The target is ribosome-binding factor A from the Patescibacteria group.

Target sequence: MFKKEKSQRQKRVSELIRQIASDFINTETNKTSLITVTHVDVAPNLSQAVLFVTVFPESAEESALNFLKRKRSEIKHAVKKNTKMKRIPFFDFEIDQGEKNHQKIEEISIKSRSKK

Starting nanobody, numbered sequentially like the target: EVQLVESGGGLVQAGGSLRLSCAASGSISSRMLGRWYRQAPGKQRELVASIRSDGTTYYVDSVKGRFTISRDNAENTLYLQMNSLKPEDTAVYYCWDYIWNDGKNHYWGQGTQVTVSS

Folding the sequences together gives this model.
């Protein structure tokens, strides 16, 4: 069977979106939560993209996702303005659950070290 | 249109095992993200486990080491293997899948009851 690989175009589009969305979020938020774009998946036909994020603190995850959804059009505009893409994917947002495991392990390690 | 159908729920004694299945019907080109949620009586629906297309998994702490999420792309089926079941695992279990599909990408199953007796 053929090994499924992302095309060079998918990889380039994913990284462009990640960079531009990260810059937009850093500029537009001065909230108490930290939103980090960790990964972007783009559909094979490039019509859709999912931006995976981590949110600190975790209690702010729902409000962060709602913020991103409200800013969807502005994020699309930033991508259109800063790329030569003719068609901008529809953006969805999801929590990066795998990165949460990494963050939880790191938090436990810090807590253990501070306990004497 | 894509439909998700759960199966494999039932009544089991504490310490027992169940395997939940979530079959996706319809023409499916790519799957991106699968999740299992559960809802106990009087509680909000909570995430139990997730699996991304690259195989990256996540488990809530209360099931880590006991539950295993997996996917069979050839059969378009998401699984949850549940071992060492406890009464507190009693809930309706829902599969959720993110599938690249024009117009609608989020799909829920109808749920399957899991009851763990002491």

Every structure here is computed, and every verdict on binding is drawn from those models rather than from measurement.

What does W100T do in the nanobody's CDR3? It swaps a large aromatic side chain for a small polar one. The starting design cannot be placed reliably on the target, so W100 has no assignable partners.

Prediction: The mutation is computed to be unfavorable. The variant's placement is also uncertain, leaving no contacts to explain the drop.

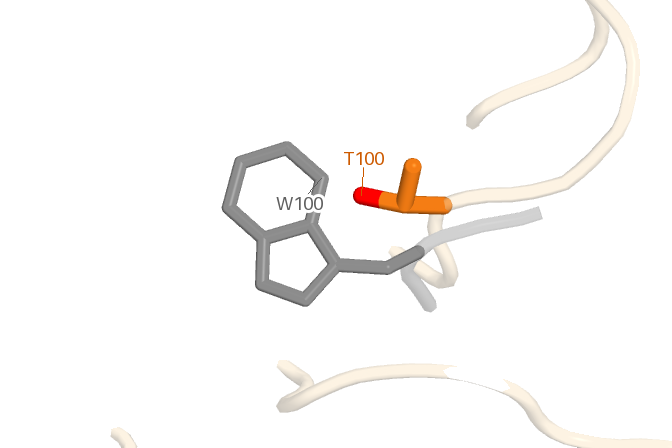
W100T, with the old binder laid onto the new pose, the old side chain gray and the new one orange; target residues, blue in close-ups, are too distant to appear. Only one of the repeated predictions is pictured each time, with dashes for its possible hydrogen bonds; only those that persist from model to model count as bonds in the text.

How does Y58I fare in CDR2? A branched hydrocarbon replaces a tyrosine whose contacts in the starting design are unknown.

Prediction: Predicted affinity is lower. Neither design settles on the target, so the cause remains open.

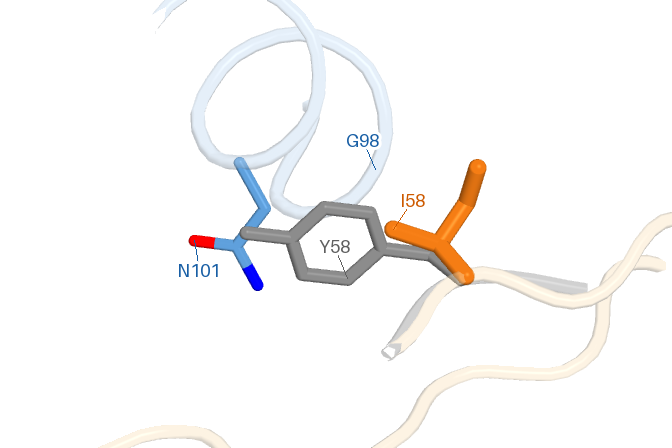
Y58I near target G98 and N101, with the old binder laid onto the new pose.

What about N101A, which removes an amide from CDR3? The nanobody's N101 likewise has no dependable contacts to start from.

Prediction: The change is predicted to be tolerated, with no real gain or loss. The binding mode stays unresolved, and the starting design remains the current lead.

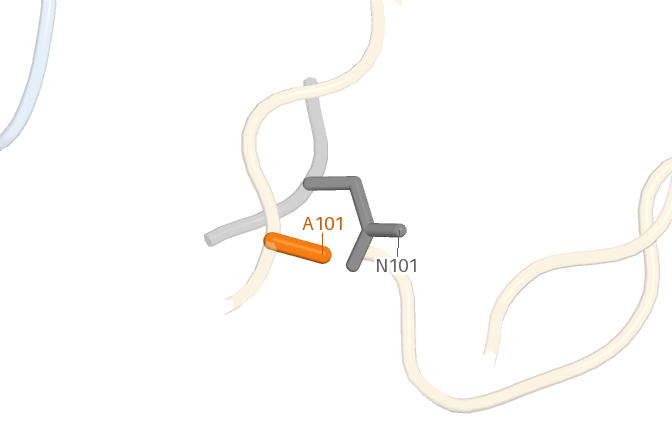
N101A, with no target residue close enough to draw.

What happens with G34Q in CDR1? It puts a long polar side chain on a glycine whose position relative to the target is uncertain.

Prediction: This variant is a better predicted binder and becomes the current lead. The complex now has a credible arrangement, yet Q34 makes no consistent contact with the target. The benefit may be indirect, perhaps because replacing a flexible glycine steadies the nanobody's backbone.

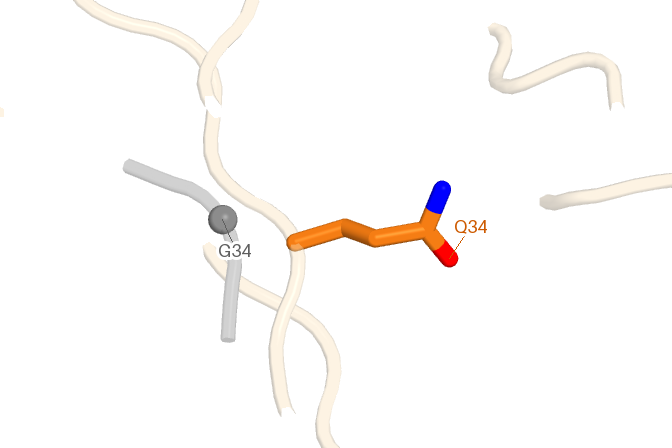
G34Q, with no target residue within drawing range.

With Q34 in place, what is the effect of H106Q? This CDR3 histidine only grazes target D92, and glutamine offers a neutral amide of similar reach.

Prediction: The predicted effect is negative, and the nanobody no longer has a reliable placement. Histidine's ring, or its ability to carry a positive charge, may suit the acidic D92 better than an amide does.

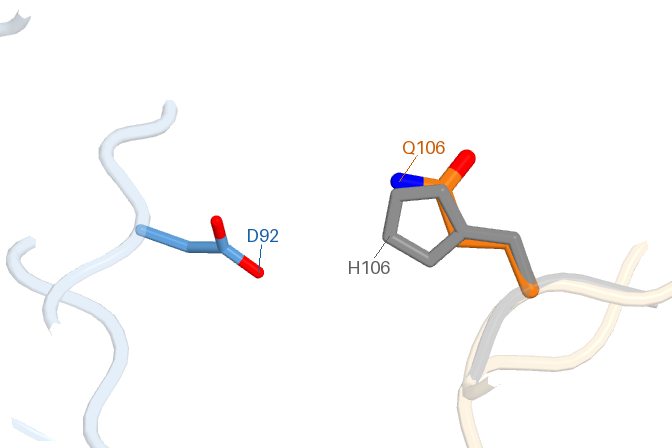
H106Q beside target D92.

How does H106R compare with the current lead? The same histidine, in marginal contact with target D92, becomes a longer, positively charged arginine.

Prediction: Predicted affinity is much higher, and H106R joins G34Q in the current lead. R106 forms salt bridges with target D92 and E94 and a hydrogen bond to the backbone of F93 between them. Elsewhere, the nanobody's R52 gains a hydrogen bond to target H39 and a salt bridge with D41. Alternate side chains on a strand point the same way, so D92 and E94 form an acidic patch, which arginine probably has the length and charge to span.

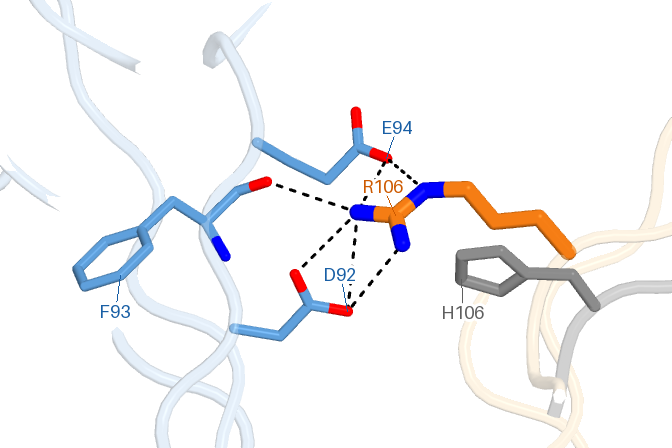
H106R with target D92, F93 and E94.

What does L33S do in CDR1? The leucine rests against target F52, and serine is smaller and polar.

Prediction: It is predicted to be severely damaging. S33 keeps no lasting contact with the target, and the salt bridge from nanobody R52 to target D41 also disappears. Leucine likely provides a hydrophobic cover for the phenylalanine ring that serine cannot.

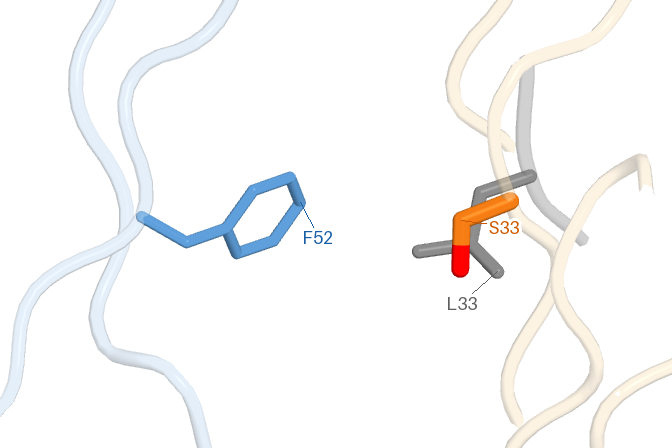
L33S next to target F52.

What follows from T57Y in CDR2? The threonine has no regular partner on the target, and tyrosine brings a much larger, aromatic side chain.

Prediction: The mutation is computed to be favorable, so the current lead now carries G34Q, H106R and T57Y. Y57 lies against target Q103, and their backbones share a hydrogen bond. The nanobody also shifts: its R35 gains a salt bridge with target E99, while its S50 nestles against that glutamate and hydrogen-bonds to it. In exchange, nanobody Y58 leaves target N101, and nanobody N101 loses a backbone hydrogen bond to target Q48. A backbone bond does not require tyrosine, so the ring may help by encouraging this new seating.

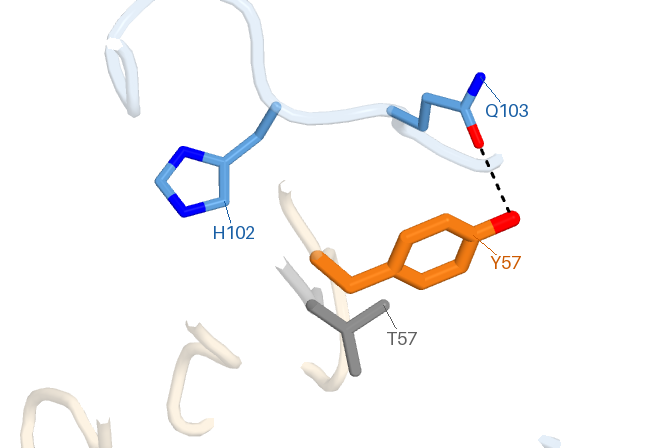
T57Y with target H102 and Q103.

How does R31Q play out? It removes a positive charge from CDR1, at an arginine with no persistent target contact.

Prediction: The variant is a poorer predicted binder. Q31 hydrogen-bonds to the backbone of target M1 and touches F2, and in the shifted complex the nanobody's Q34, I51 and S53 also gather around F2. However, R35 and S50 let go of target E99. A chain terminus is often mobile, so gripping it may be poor compensation.

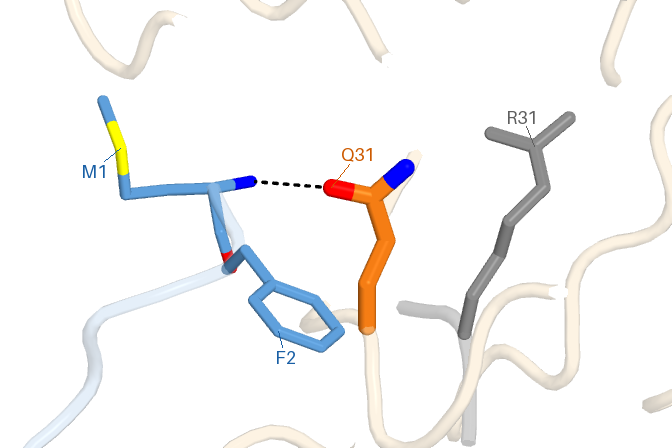
R31Q with target M1 and F2.

What about G55K, which adds a long, positive side chain to CDR2? The glycine makes no steady contact with the target.

Prediction: Predicted affinity is lower. K55 finds no stable partner either, and the nanobody moves. Its Y58 now touches and hydrogen-bonds to target N101, but R35 and S50 lose target E99. Glycine may allow a loop shape that lysine disfavors.

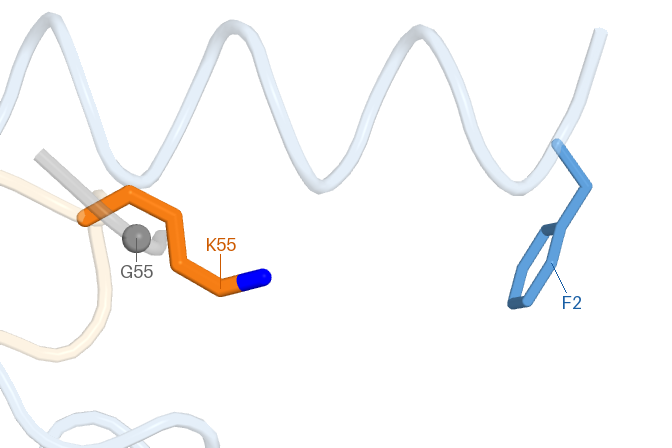
G55K, shown with target F2.

What is the effect of S30I in CDR1? The serine just brushes target P44, and isoleucine is bulkier and hydrophobic.

Prediction: The predicted effect is strongly negative. I30 presses against target K3 and P44, and the backbone of nanobody N101 regains its hydrogen bond to target Q48. But the pose changes, breaking the links from R35 and S50 to target E99. The added bulk plausibly wins local contact at the expense of the overall fit.

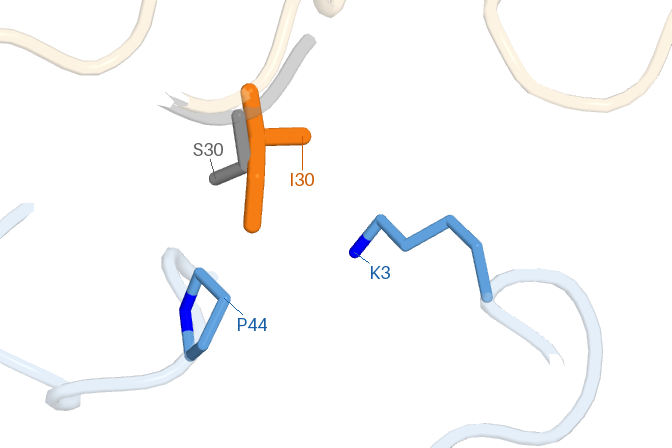
S30I with target K3 and P44.

What does N101A do when made in the current lead? Here the CDR3 asparagine is in faint contact with target Q48.

Prediction: This time it is computed to be highly unfavorable. The backbone of A101 hydrogen-bonds to Q48, the nanobody shifts, and R35 and S50 part from target E99. The same mutation is neutral in the starting design, possibly because that design has no settled interface to disturb.

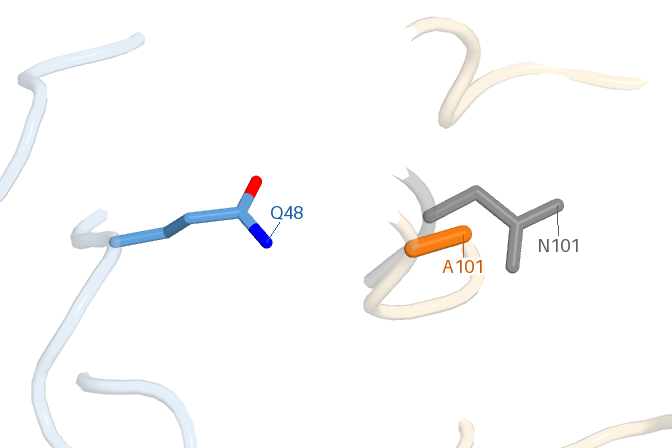
N101A beside target Q48.

How does T56V fare? This CDR2 threonine sits against target H102, Q103 and K104, and valine keeps its shape while replacing the hydroxyl with a methyl.

Prediction: The swap is predicted to be damaging. V56 contacts target G98 instead. In the altered pose, nanobody R52 meets target F52 and forms a salt bridge with D96, and Y58 reaches target N101, but R35 and S50 lose E99. Threonine's small polar side chain may be the better match for this polar stretch of target loop.

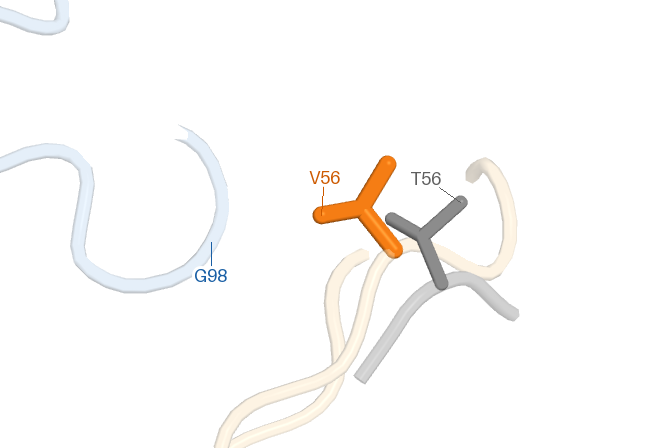
T56V near target G98, with the old binder laid onto the new pose.

What happens with W100K? In the current lead, this CDR3 tryptophan lies across target D41, V42, A43, P44, Q48, A49 and V50. Lysine is also long, but slender and charged.

Prediction: The result is a far poorer predicted binder, with no trustworthy placement on the target. Tryptophan's broad ring probably anchors CDR3 on this largely nonpolar patch. That would also fit the earlier setback with threonine, since neither replacement offers a comparable surface.

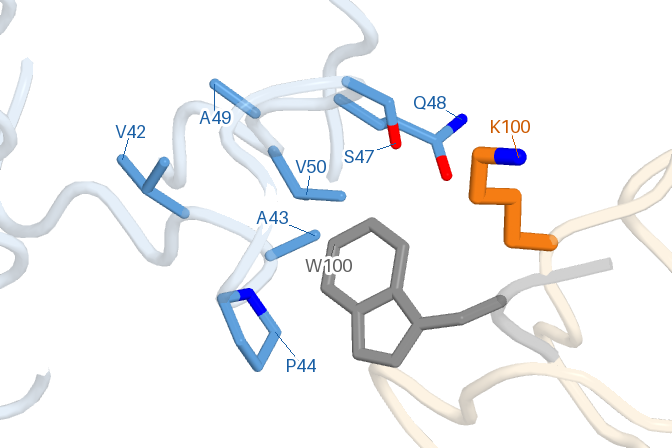
W100K with target V42, A43, P44, S47, Q48, A49 and V50.

What does R52Y do in CDR2? The arginine hydrogen-bonds to target H39 and leans on both H39 and H102, while sitting near the like charge of target K6. Tyrosine is neutral and aromatic.

Prediction: Predicted affinity is lower. Y52 settles against target F52 without the H39 hydrogen bond, and nanobody T56 loses touch with target H102 and K104. Arginine's interactions with the histidines seem to outweigh any repulsion from K6.

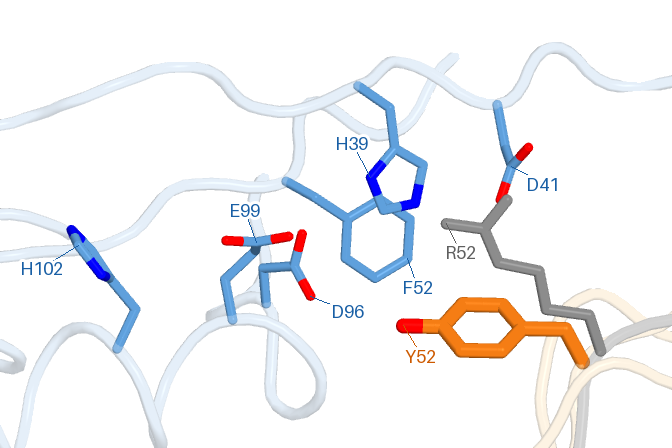
R52Y with target H39, D41, F52, D96, E99 and H102.

What about Y58G, which removes a CDR2 side chain entirely? The tyrosine lies along target G98, E99 and H102.

Prediction: The mutation is predicted to be tolerated, about level with the current lead, which keeps Y58. The backbone of G58 hydrogen-bonds to target H102, as does nanobody S50, and R52 gains contact with target E99. These adjustments may offset the missing ring. They do not explain the earlier drop with Y58I, made in a design without a defined pose.

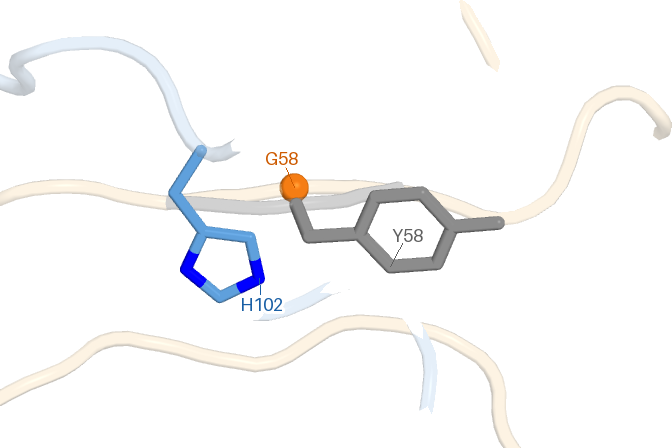
Y58G near target H102, with the old binder laid onto the new pose.

How does R52M turn out? Methionine is flexible like arginine but uncharged, and it replaces the CDR2 residue that engages target H39 and H102 near K6.

Prediction: It is computed to be very unfavorable. M52 only skims H39, the nanobody shifts, and R35 and S50 disengage from target E99. Together with R52Y, this suggests that the position needs arginine's charged, hydrogen-bonding tip as well as its length.

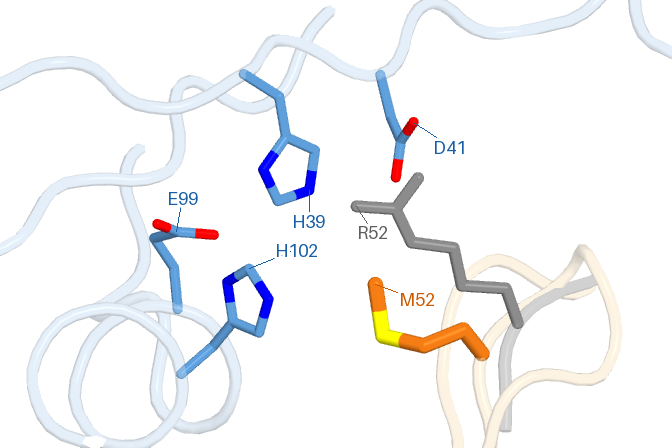
R52M with target H39, D41, E99 and H102.

What follows from T56K? The CDR2 threonine that touches target H102, Q103 and K104 becomes a long, positive lysine.

Prediction: The predicted effect is negative, even though K56 forms salt bridges with target D96 and E99 and contacts G98. As the pose moves, nanobody R52 meets target F52, Y58 meets target N101, and the nanobody's own N101 makes a backbone hydrogen bond to target Q48. R35 and S50 lose E99. Both lysine and valine abandon threonine's partners, which suggests that T56 helps hold the target loop in place.

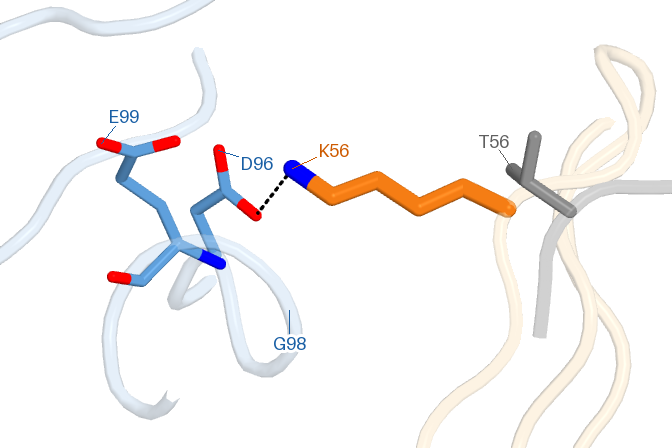
T56K with target D96, G98 and E99, the old binder laid onto the new pose.

What is the effect of N101S? The CDR3 asparagine, lightly touching target Q48, becomes shorter but stays polar.

Prediction: This variant is a poorer predicted binder. Like alanine, S101 makes a backbone hydrogen bond to Q48. Meanwhile, nanobody S50 loses its hydrogen bond to target E99, and T56 slips off target H102. With either smaller residue, drawing CDR3 toward Q48 may strain contacts elsewhere.

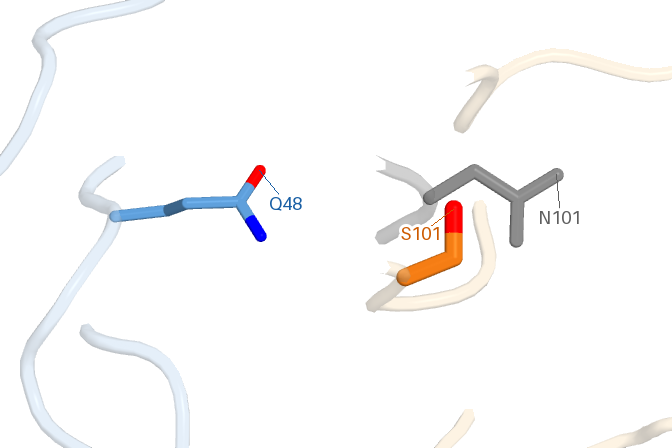
N101S beside target Q48.

The best design overall carries G34Q, T57Y and H106R. It is a far better predicted binder than the starting nanobody, and its interface is modelled with confidence.

Final sequence: EVQLVESGGGLVQAGGSLRLSCAASGSISSRMLQRWYRQAPGKQRELVASIRSDGTYYYVDSVKGRFTISRDNAENTLYLQMNSLKPEDTAVYYCWDYIWNDGKNRYWGQGTQVTVSS

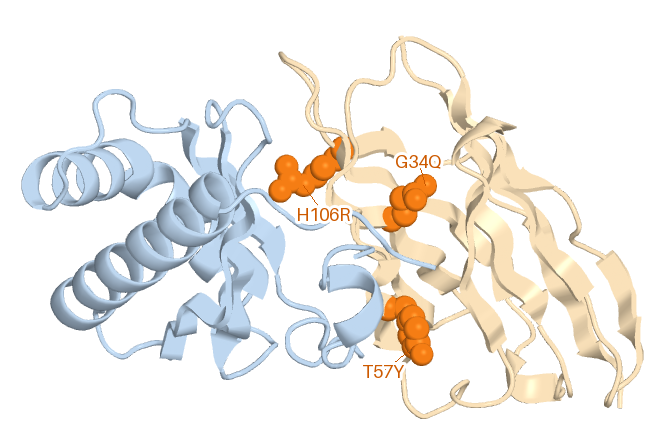
The final complex, with the target pale blue, the nanobody pale orange and the side chains that differ from the start as orange spheres.

On the target's strands, the predictions favor hydrophobic cover alongside complementary charge. The nanobody's W100 supplies a broad aromatic surface for the patch around target V42, P44 and V50. M32 and L33 cover target F52, while Y98 touches V50 and hydrogen-bonds to D92. Arginine suits the acidic residues: nanobody R106 pairs with target D92 and E94, and R35 with E94 and E99.

Along the target loop from G98 to K104, the models favor a CDR2 with small polar residues at S50 and T56, tyrosine at 57 against target Q103, and arginine at 52 reaching target H39 and H102. The side chain of nanobody Y58 appears dispensable in this setting. In CDR1, glutamine is preferred to glycine at 34 despite having no steady target contact.

The predictions argue against replacing the nanobody's L33 or W100 with polar residues, neutralizing R52, or shrinking N101 once the interface has formed. They also caution against new contacts that reseat the nanobody, since every variant that loosens the hold of R35 or S50 on target E99 has lower predicted affinity, whatever it gains elsewhere.